The target was a resolvase/invertase-type recombinase catalytic domain-containing protein from Eubacteriales, possibly a single domain of it.

Target sequence: MEKIKQAWIYCAIDAPEDTHGRLKEQFKRLYDYAEQGEFETIGSSSDCGSRPLMDRPGFRHFIEVAKKGRANVMLVINRNPLSYSSMQLAQIQAMAESLNVEIWSPQEGRIF

Starting minibinder: MSLSEREVERAVRAVREELRRTGAEVVAFEPERDPETGRPELVLVLESEEGPAKLRLRAESPEDQRELRMRLFLRVI

Predicted starting complex, target first:
Amino acid sequence: MEKIKQAWIYCAIDAPEDTHGRLKEQFKRLYDYAEQGEFETIGSSSDCGSRPLMDRPGFRHFIEVAKKGRANVMLVINRNPLSYSSMQLAQIQAMAESLNVEIWSPQEGRIF
Amino acid sequence: MSLSEREVERAVRAVREELRRTGAEVVAFEPERDPETGRPELVLVLESEEGPAKLRLRAESPEDQRELRMRLFLRVI
């Protein structure tokens, strides 16, 4: 791998509140994954609700950090925190490529 | 030096008080350093109707900073 893995932990659920601990579960898994792997976590963010991805404050904060070159990996539990839509996932892949950001998950490794 | 339970509870109370006072939610956690002293800080990015804000918490070491980030996420998110 040619890049230093400066990773951002991103958690999201479509419910308006985390009453069942799903954000906490995502975070714990990703925190452990990053510690076991060769990731240096440089931050984390989270979102609740059904807002479009680009309207989510936690996701937008990641974009700002990535544009500054401070993060080059986003860690997510799987594709669902980003979108259930294949069309939107393709748009997210294009955005990641334009920012020189990789998206990884514990189960799949590098998704994008 | 590990992070004490008393230090964690103080941080949790401080964050919860700020969230209750402002109606904000925490949307991000950033490990930072104080630009003047070099001391580790954990920065919480808050979002409210009045816009974004930051809450800065001091940590004694980078290790405590990572632990504080984890403990606060689990307690305040």
């Amino acid at each position: 791998m040619e890049k230093i893995k400066q990773a951002w932990i991103y958690c999201a659920i479509d419910a308006p509140e985390d009453t069942h601990g799903r954000l906490k579960e995502q975070f714990k898994r990703l925190y452990d994954y990053a510690e076991q792997g060769e990731f240096e976590t440089i931050g984390s963010s989270s979102d609740c609700g059904s807002r479009p991805l680009m309207d989510r404050p936690g996701f937008r904060h990641f974009i700002e950090v990535a544009k500054k070159g401070r993060a080059n990996v986003m860690l997510v539990i799987n594709r669902n925190p980003l979108s259930y839509s294949s069309m939107q996932l393709a748009q997210i892949q294009a955005m990641a490529e334009s920012l020189n950001v990789e998206i990884w998950s514990p189960q799949e490794g590098r998704i994008f | 030096m590990s992070l004490s339970e008393r230090e964690v509870e103080r941080a949790v109370r401080a964050v919860r008080e700020e969230l209750r006072r402002t109606g904000a939610e925490v949307v991000a956690f950033e490990p930072e350093r104080d630009p003047e002293t070099g001391r580790p800080e954990l920065v919480l990015v808050l979002e409210s109707e009045e816009g974004p804000a930051k809450l800065r918490l001091r940590a004694e070491s980078p290790e405590d900073q990572r632990e504080l980030r984890m403990r606060l996420f689990l307690r305040v998110i």

All structures and binding outcomes here were computed, and no affinity was measured.

The first mutant changed P to V at position 31 and R to P at position 56, for a predicted gain. In the binder's first strand, P31 had rested against target I42. V31 kept that contact and added backbone hydrogen bonds to target I42 and R70. Valine has the backbone NH that proline lacks, which plausibly improved strand pairing, though it was not tested alone. Position 56 made no steady contact either way. This mutant became the incumbent.

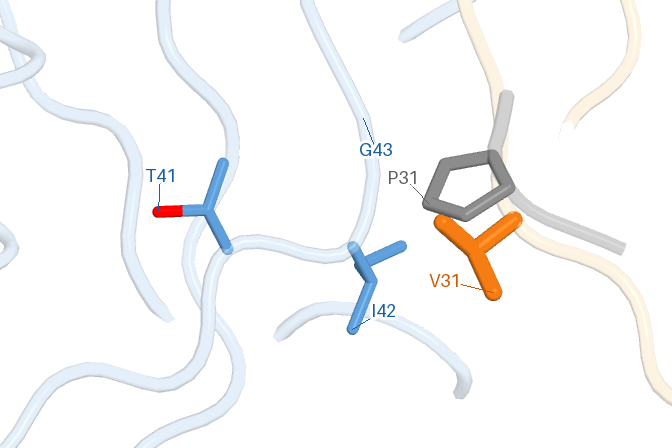
P to V at position 31 near target T41, I42 and G43, with the old side chain gray, the new one orange and target residues blue. Throughout, dashed lines are the polar contacts of just the one model drawn; the discussion ignores those that don't recur across predictions.

Changing V to F at position 27, E to R at 32, M to R at 70 and F to R at 73 was predicted to destabilize the complex greatly. No reliable binding pose emerged. Binder V27 had lain against target P57 and H61, while binder M70 and F73, in the second helix, both covered target F27. Arginines probably suited that nonpolar patch poorly, but any of the substitutions could have contributed.

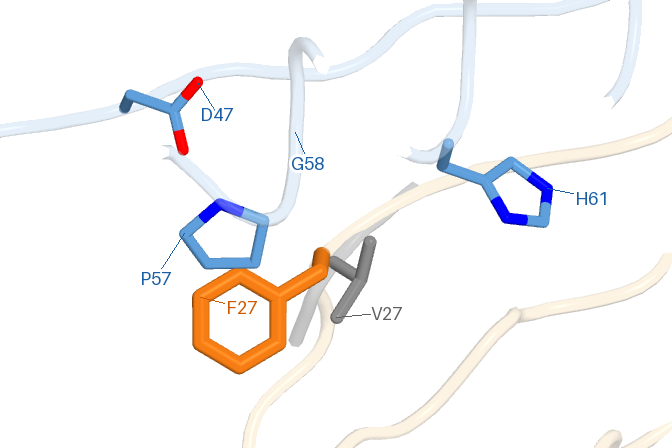
V to F at position 27, overlaid on the earlier pose, with target D47, P57, G58 and H61.

With F to L at both positions 29 and 73, the modelled interaction got much weaker. L29 preserved the backbone hydrogen bond to target S44. Binder F73 had reached target L23, K24, F27 and S46, whereas the smaller leucine reached only F27. That lost coverage may have mattered, although the two substitutions could not be separated.

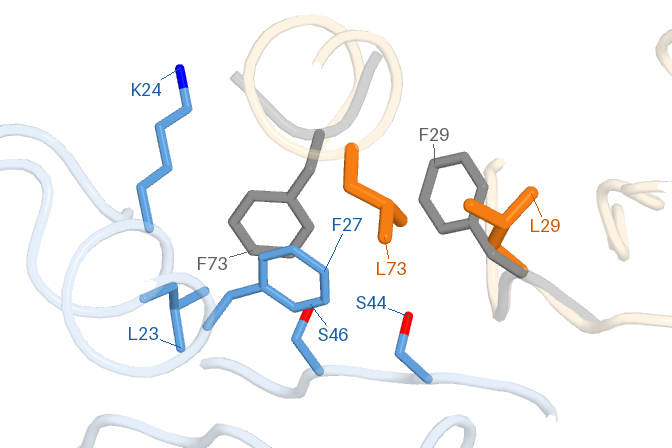
F to L at positions 73 and 29, with target L23, K24, F27, S44 and S46.

R to Y at position 66 left predicted binding about the same. In the second helix, arginine had touched target Y31 and formed a salt bridge with target E35. Tyrosine lay against target F27 and Y31, so aromatic packing may have offset the lost charge pair. The incumbent was retained.

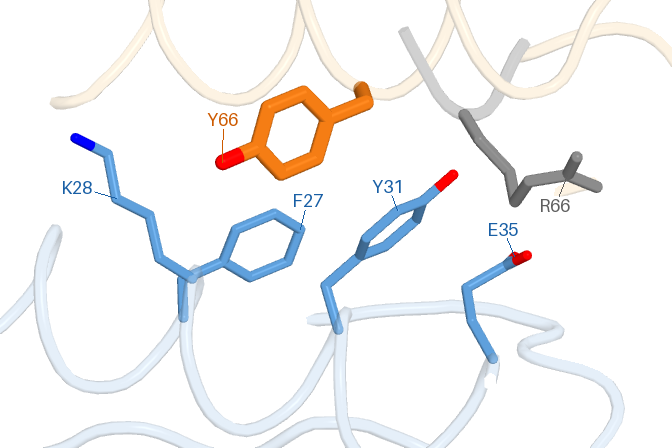
R to Y at position 66, with target F27, K28, Y31 and E35.

R to N at position 69 brought a large predicted gain. The long arginine had leaned on target F27, while the short amide of asparagine hydrogen bonded to target S44. Along the same helix, binder R66 picked up target T41, F73 reached target C11, and L74 gained a backbone hydrogen bond to target K24. The smaller residue apparently let the helix seat better. This mutant became the incumbent.

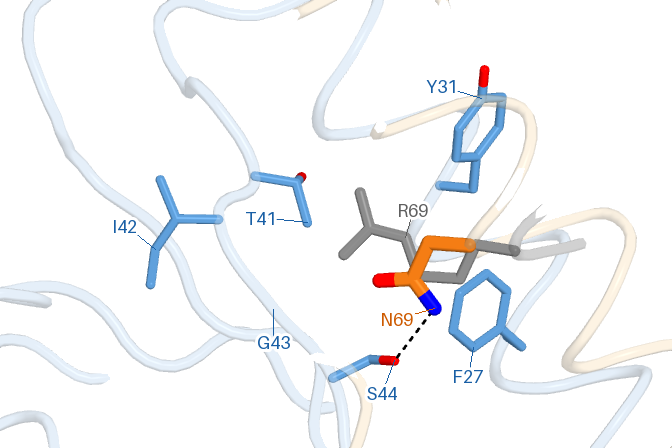
R to N at position 69, with target F27, Y31 and T41 through S44.

A large predicted loss followed F to R at position 29, E to A at 30 and V to I at 31. Binder E30 had touched target W8 and V65, hydrogen bonded to H61 and formed a salt bridge with target R70. Alanine kept only W8. I31 retained just its backbone bond to target I42, the pose shifted, and binder N69 lost its bond to target S44. New contacts from R29 to target F27 and S44 evidently did not compensate.

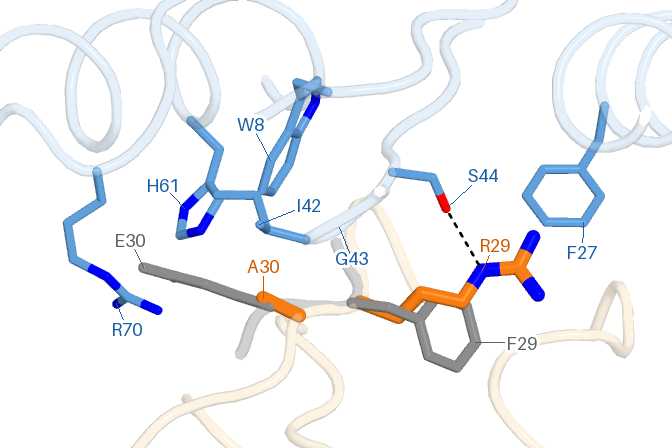
E to A at position 30 and F to R at 29, with target W8, F27, I42 through S44, H61 and R70.

V to S at position 45 with R to H at 66 was predicted to destabilize the complex sharply. In the second strand, valine had packed against target H61, which serine only grazed. H66 gave up the salt bridge to target E35 and scarcely reached Y31 or T41. Unlike the earlier tyrosine, it offered little packing in exchange, a possible part of the explanation.

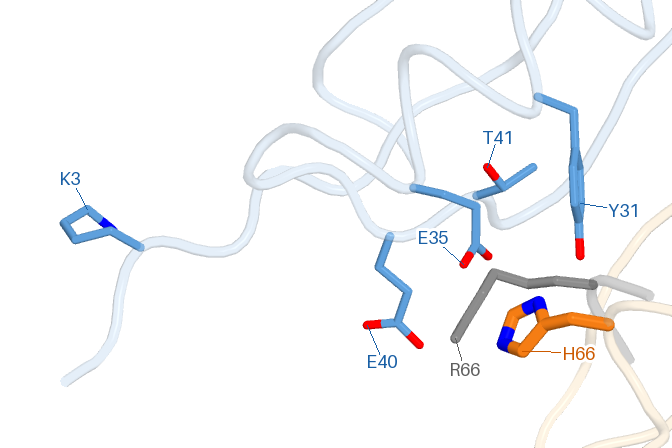
R to H at position 66, with target K3, Y31, E35, E40 and T41.

The modelled interaction became far weaker with F to H at position 29 and E to L at 30. The mutant could not be placed with confidence. Leucine cannot reproduce the polar bonds of E30 to target H61 and R70, which was one plausible cause.

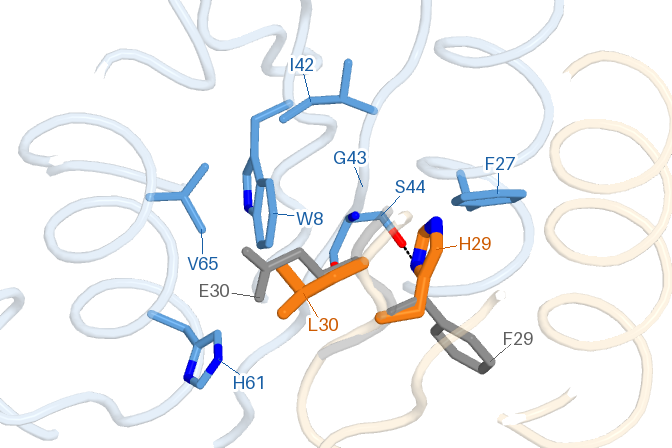
E to L at position 30 and F to H at 29, with target W8, F27, I42 through S44, H61 and V65.

Together, L to V at position 44, V to H at 45, M to A at 70 and F to V at 73 were predicted to stabilize the complex. Position 44 stayed clear of the target, and H45 took over the packing against target H61. Binder A70 kept only target Y31, V73 kept only target F27, and N69 lost its hydrogen bond. Meanwhile, binder L74 reached target F27, E30 packed against target R70, and R33 formed a salt bridge with target E40. These additions may have outweighed the losses, but no single substitution could be credited. The mutant was carried forward as the incumbent.

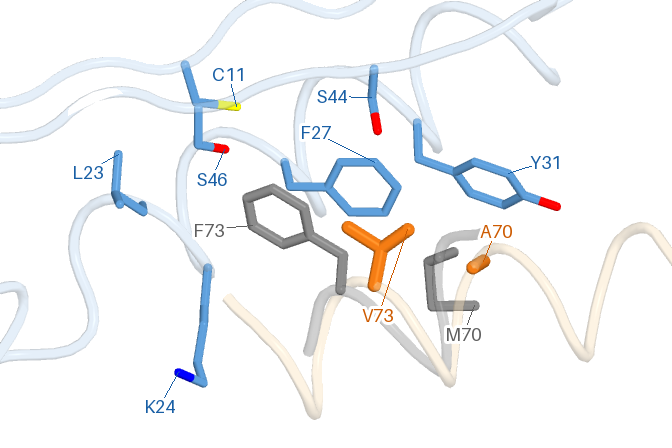
F to V at position 73 and M to A at 70, with target C11, L23, K24, F27, Y31, S44 and S46.

S to T at position 4, R to G at 6 and P to R at 62 gave a large predicted loss. None of these positions touched the target steadily, before or after. Binder R33 lost its salt bridge and I77 left target F27, but the contacts did not explain why.

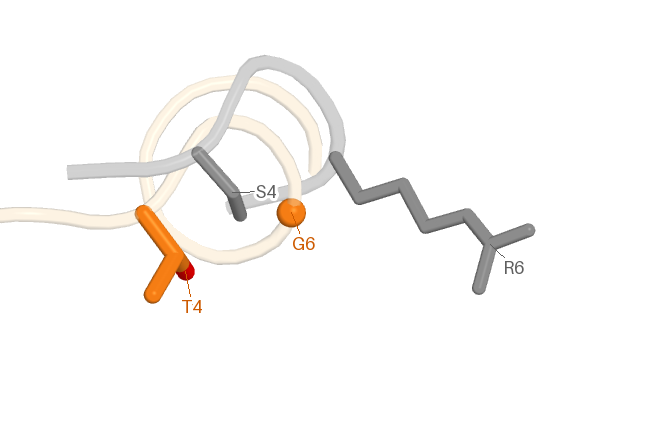
S to T at position 4 and R to G at 6, with no target residue near enough to draw.

Substituting V to R at position 27, H to T at 45 and I to E at 77 made the modelled interaction much weaker. Binder R27 and T45 both lost hold of target H61, and R27 also left P57. The terminal isoleucine had lain across target L23, K24 and F27, whereas glutamate only brushed K24 and K28. Nearby lysines apparently could not make up for the lost packing.

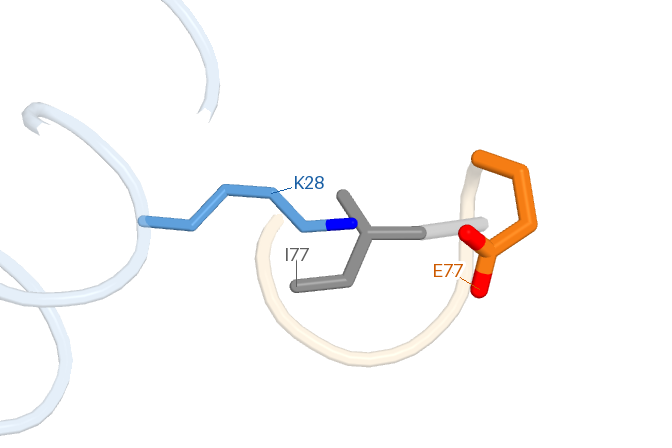
I to E at position 77 beside target K28, with the old binder overlaid on the new pose.

R to Y at position 33, A to E at 70 and L to I at 74 were predicted to destabilize the complex severely. No dependable pose was found. The substitutions removed the binder's charge partner for target E40, put an acid where alanine had met target Y31, and reshaped the side chain resting on target K24 and F27. Their individual effects remained unknown.

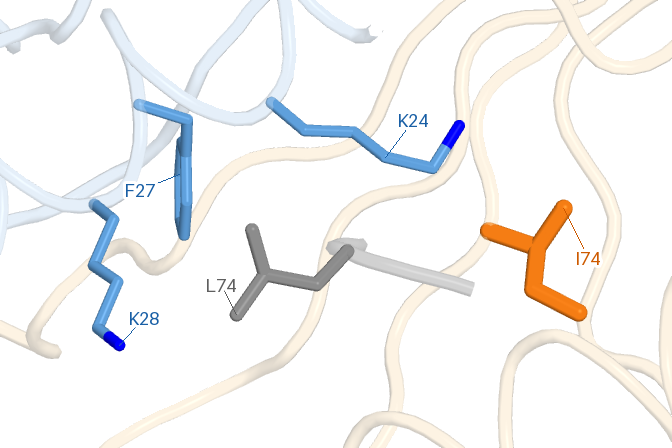
L to I at position 74, overlaid on the earlier pose, with target K24, F27 and K28.

Predicted binding was essentially unchanged by R to G at position 6, E to A at 18, A to I at 53 and V to F at 73. Only position 73 contacted the target, where phenylalanine added C11, L23 and S46 to F27. Binder N69 regained its bond to target S44, while R33 lost its salt bridge. These shifts, or the distant substitutions, may have offset the broader packing. The incumbent stayed.

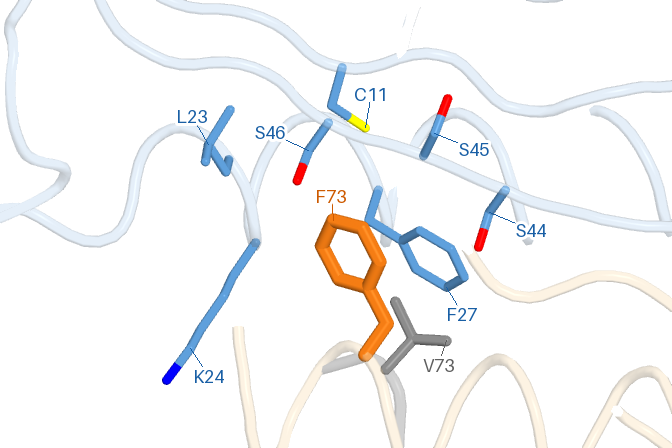
V to F at position 73, with target C11, L23, K24, F27 and S44 through S46.

F to M at position 29, E to Q at 30 and V to I at 73 produced a large predicted loss. The model gave no trustworthy pose. Glutamine resembles glutamate in shape but cannot form a salt bridge with target R70. That may have mattered, though binder F29 was again replaced alongside E30.

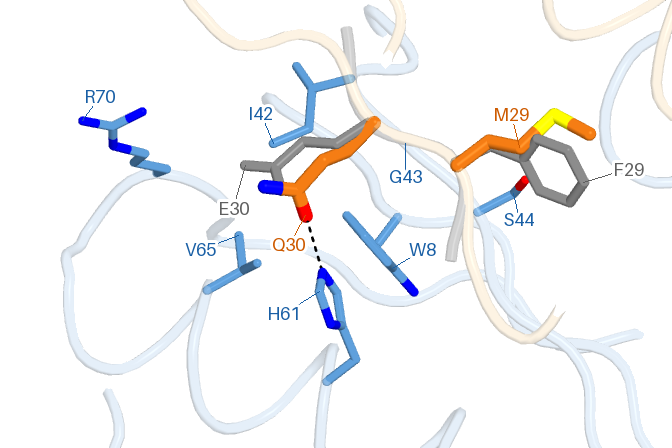
E to Q at position 30 and F to M at 29, with target W8, I42 through S44, H61, V65 and R70.

With F to Y at position 29, H to S at 45 and A to H at 70, the modelled interaction weakened greatly. Y29 kept the backbone bond to target S44, but binder S45 hardly reached target H61 and H70 lost target Y31. Binder V27 also left H61, and R66 lost its salt bridge to target E35. Serine at 45 again seemed too small to cover the histidine.

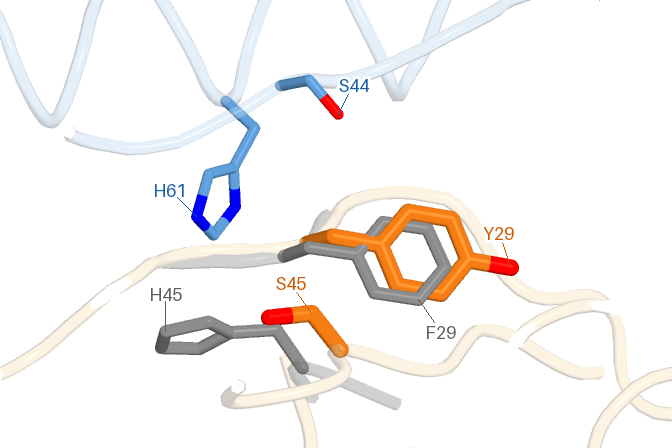
F to Y at position 29 and H to S at 45, with target S44 and H61.

M to S at position 1, S to T at 4 and V to F at 73 yielded a predicted gain. Positions 1 and 4 made no steady target contact. F73 once more spanned target C11, L23, F27 and S46, and binder R66 gained target T41 and a salt bridge to E40, which R33 gave up. The broader packing probably helped, though the same substitution had brought no net gain with different partners. This mutant became the incumbent.

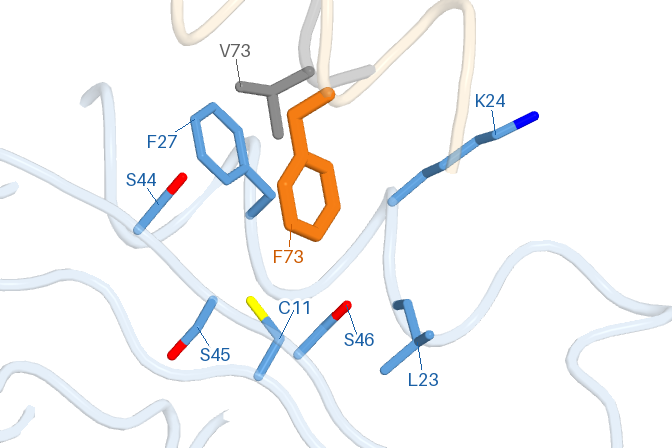
V to F at position 73, shown against target C11, L23, K24, F27 and S44 through S46.

That last mutant was the best overall, with a confidently modelled interface and a large predicted gain over the start. It carried S1, T4, V31, V44, H45, P56, N69 and A70.

Final minibinder: SSLTEREVERAVRAVREELRRTGAEVVAFEVERDPETGRPELVVHLESEEGPAKLPLRAESPEDQRELNARLFLRVI

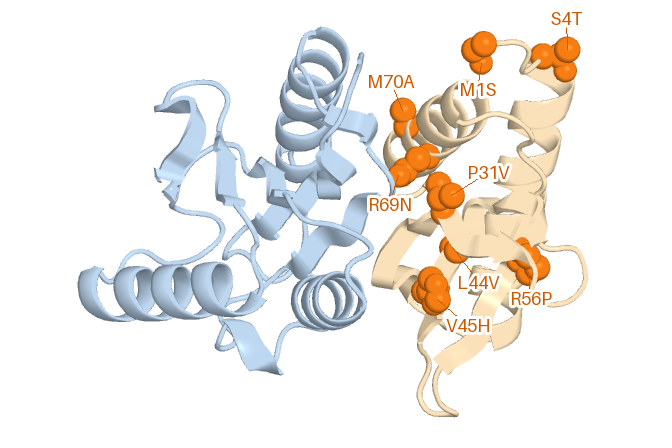
The final complex, with the target pale blue, the binder pale orange and side chains differing from the start as orange spheres.

The predictions favored a binder strand paired with target I42 and S44, with valine at 31 and an acid at 30 to engage target H61 and R70. Every mutant replacing F29 or E30 had a large predicted loss, though neither was changed alone. Binder V27, A28 and a valine or histidine at 45 covered target H61.

On the helix, the best-supported choice was the short, polar N69 beside target S44. Binder A70, F73 and L74 supplied nonpolar cover around target F27, although valine at 73 was also tolerated. Binder R66 paired with target E35 and E40, and tyrosine had served about equally well there in an earlier design. The predictions argued against proline at 31 and arginine at 69 and, from combined substitutions only, against serine or threonine at 45 and charges at 27, 70, 73 or 77.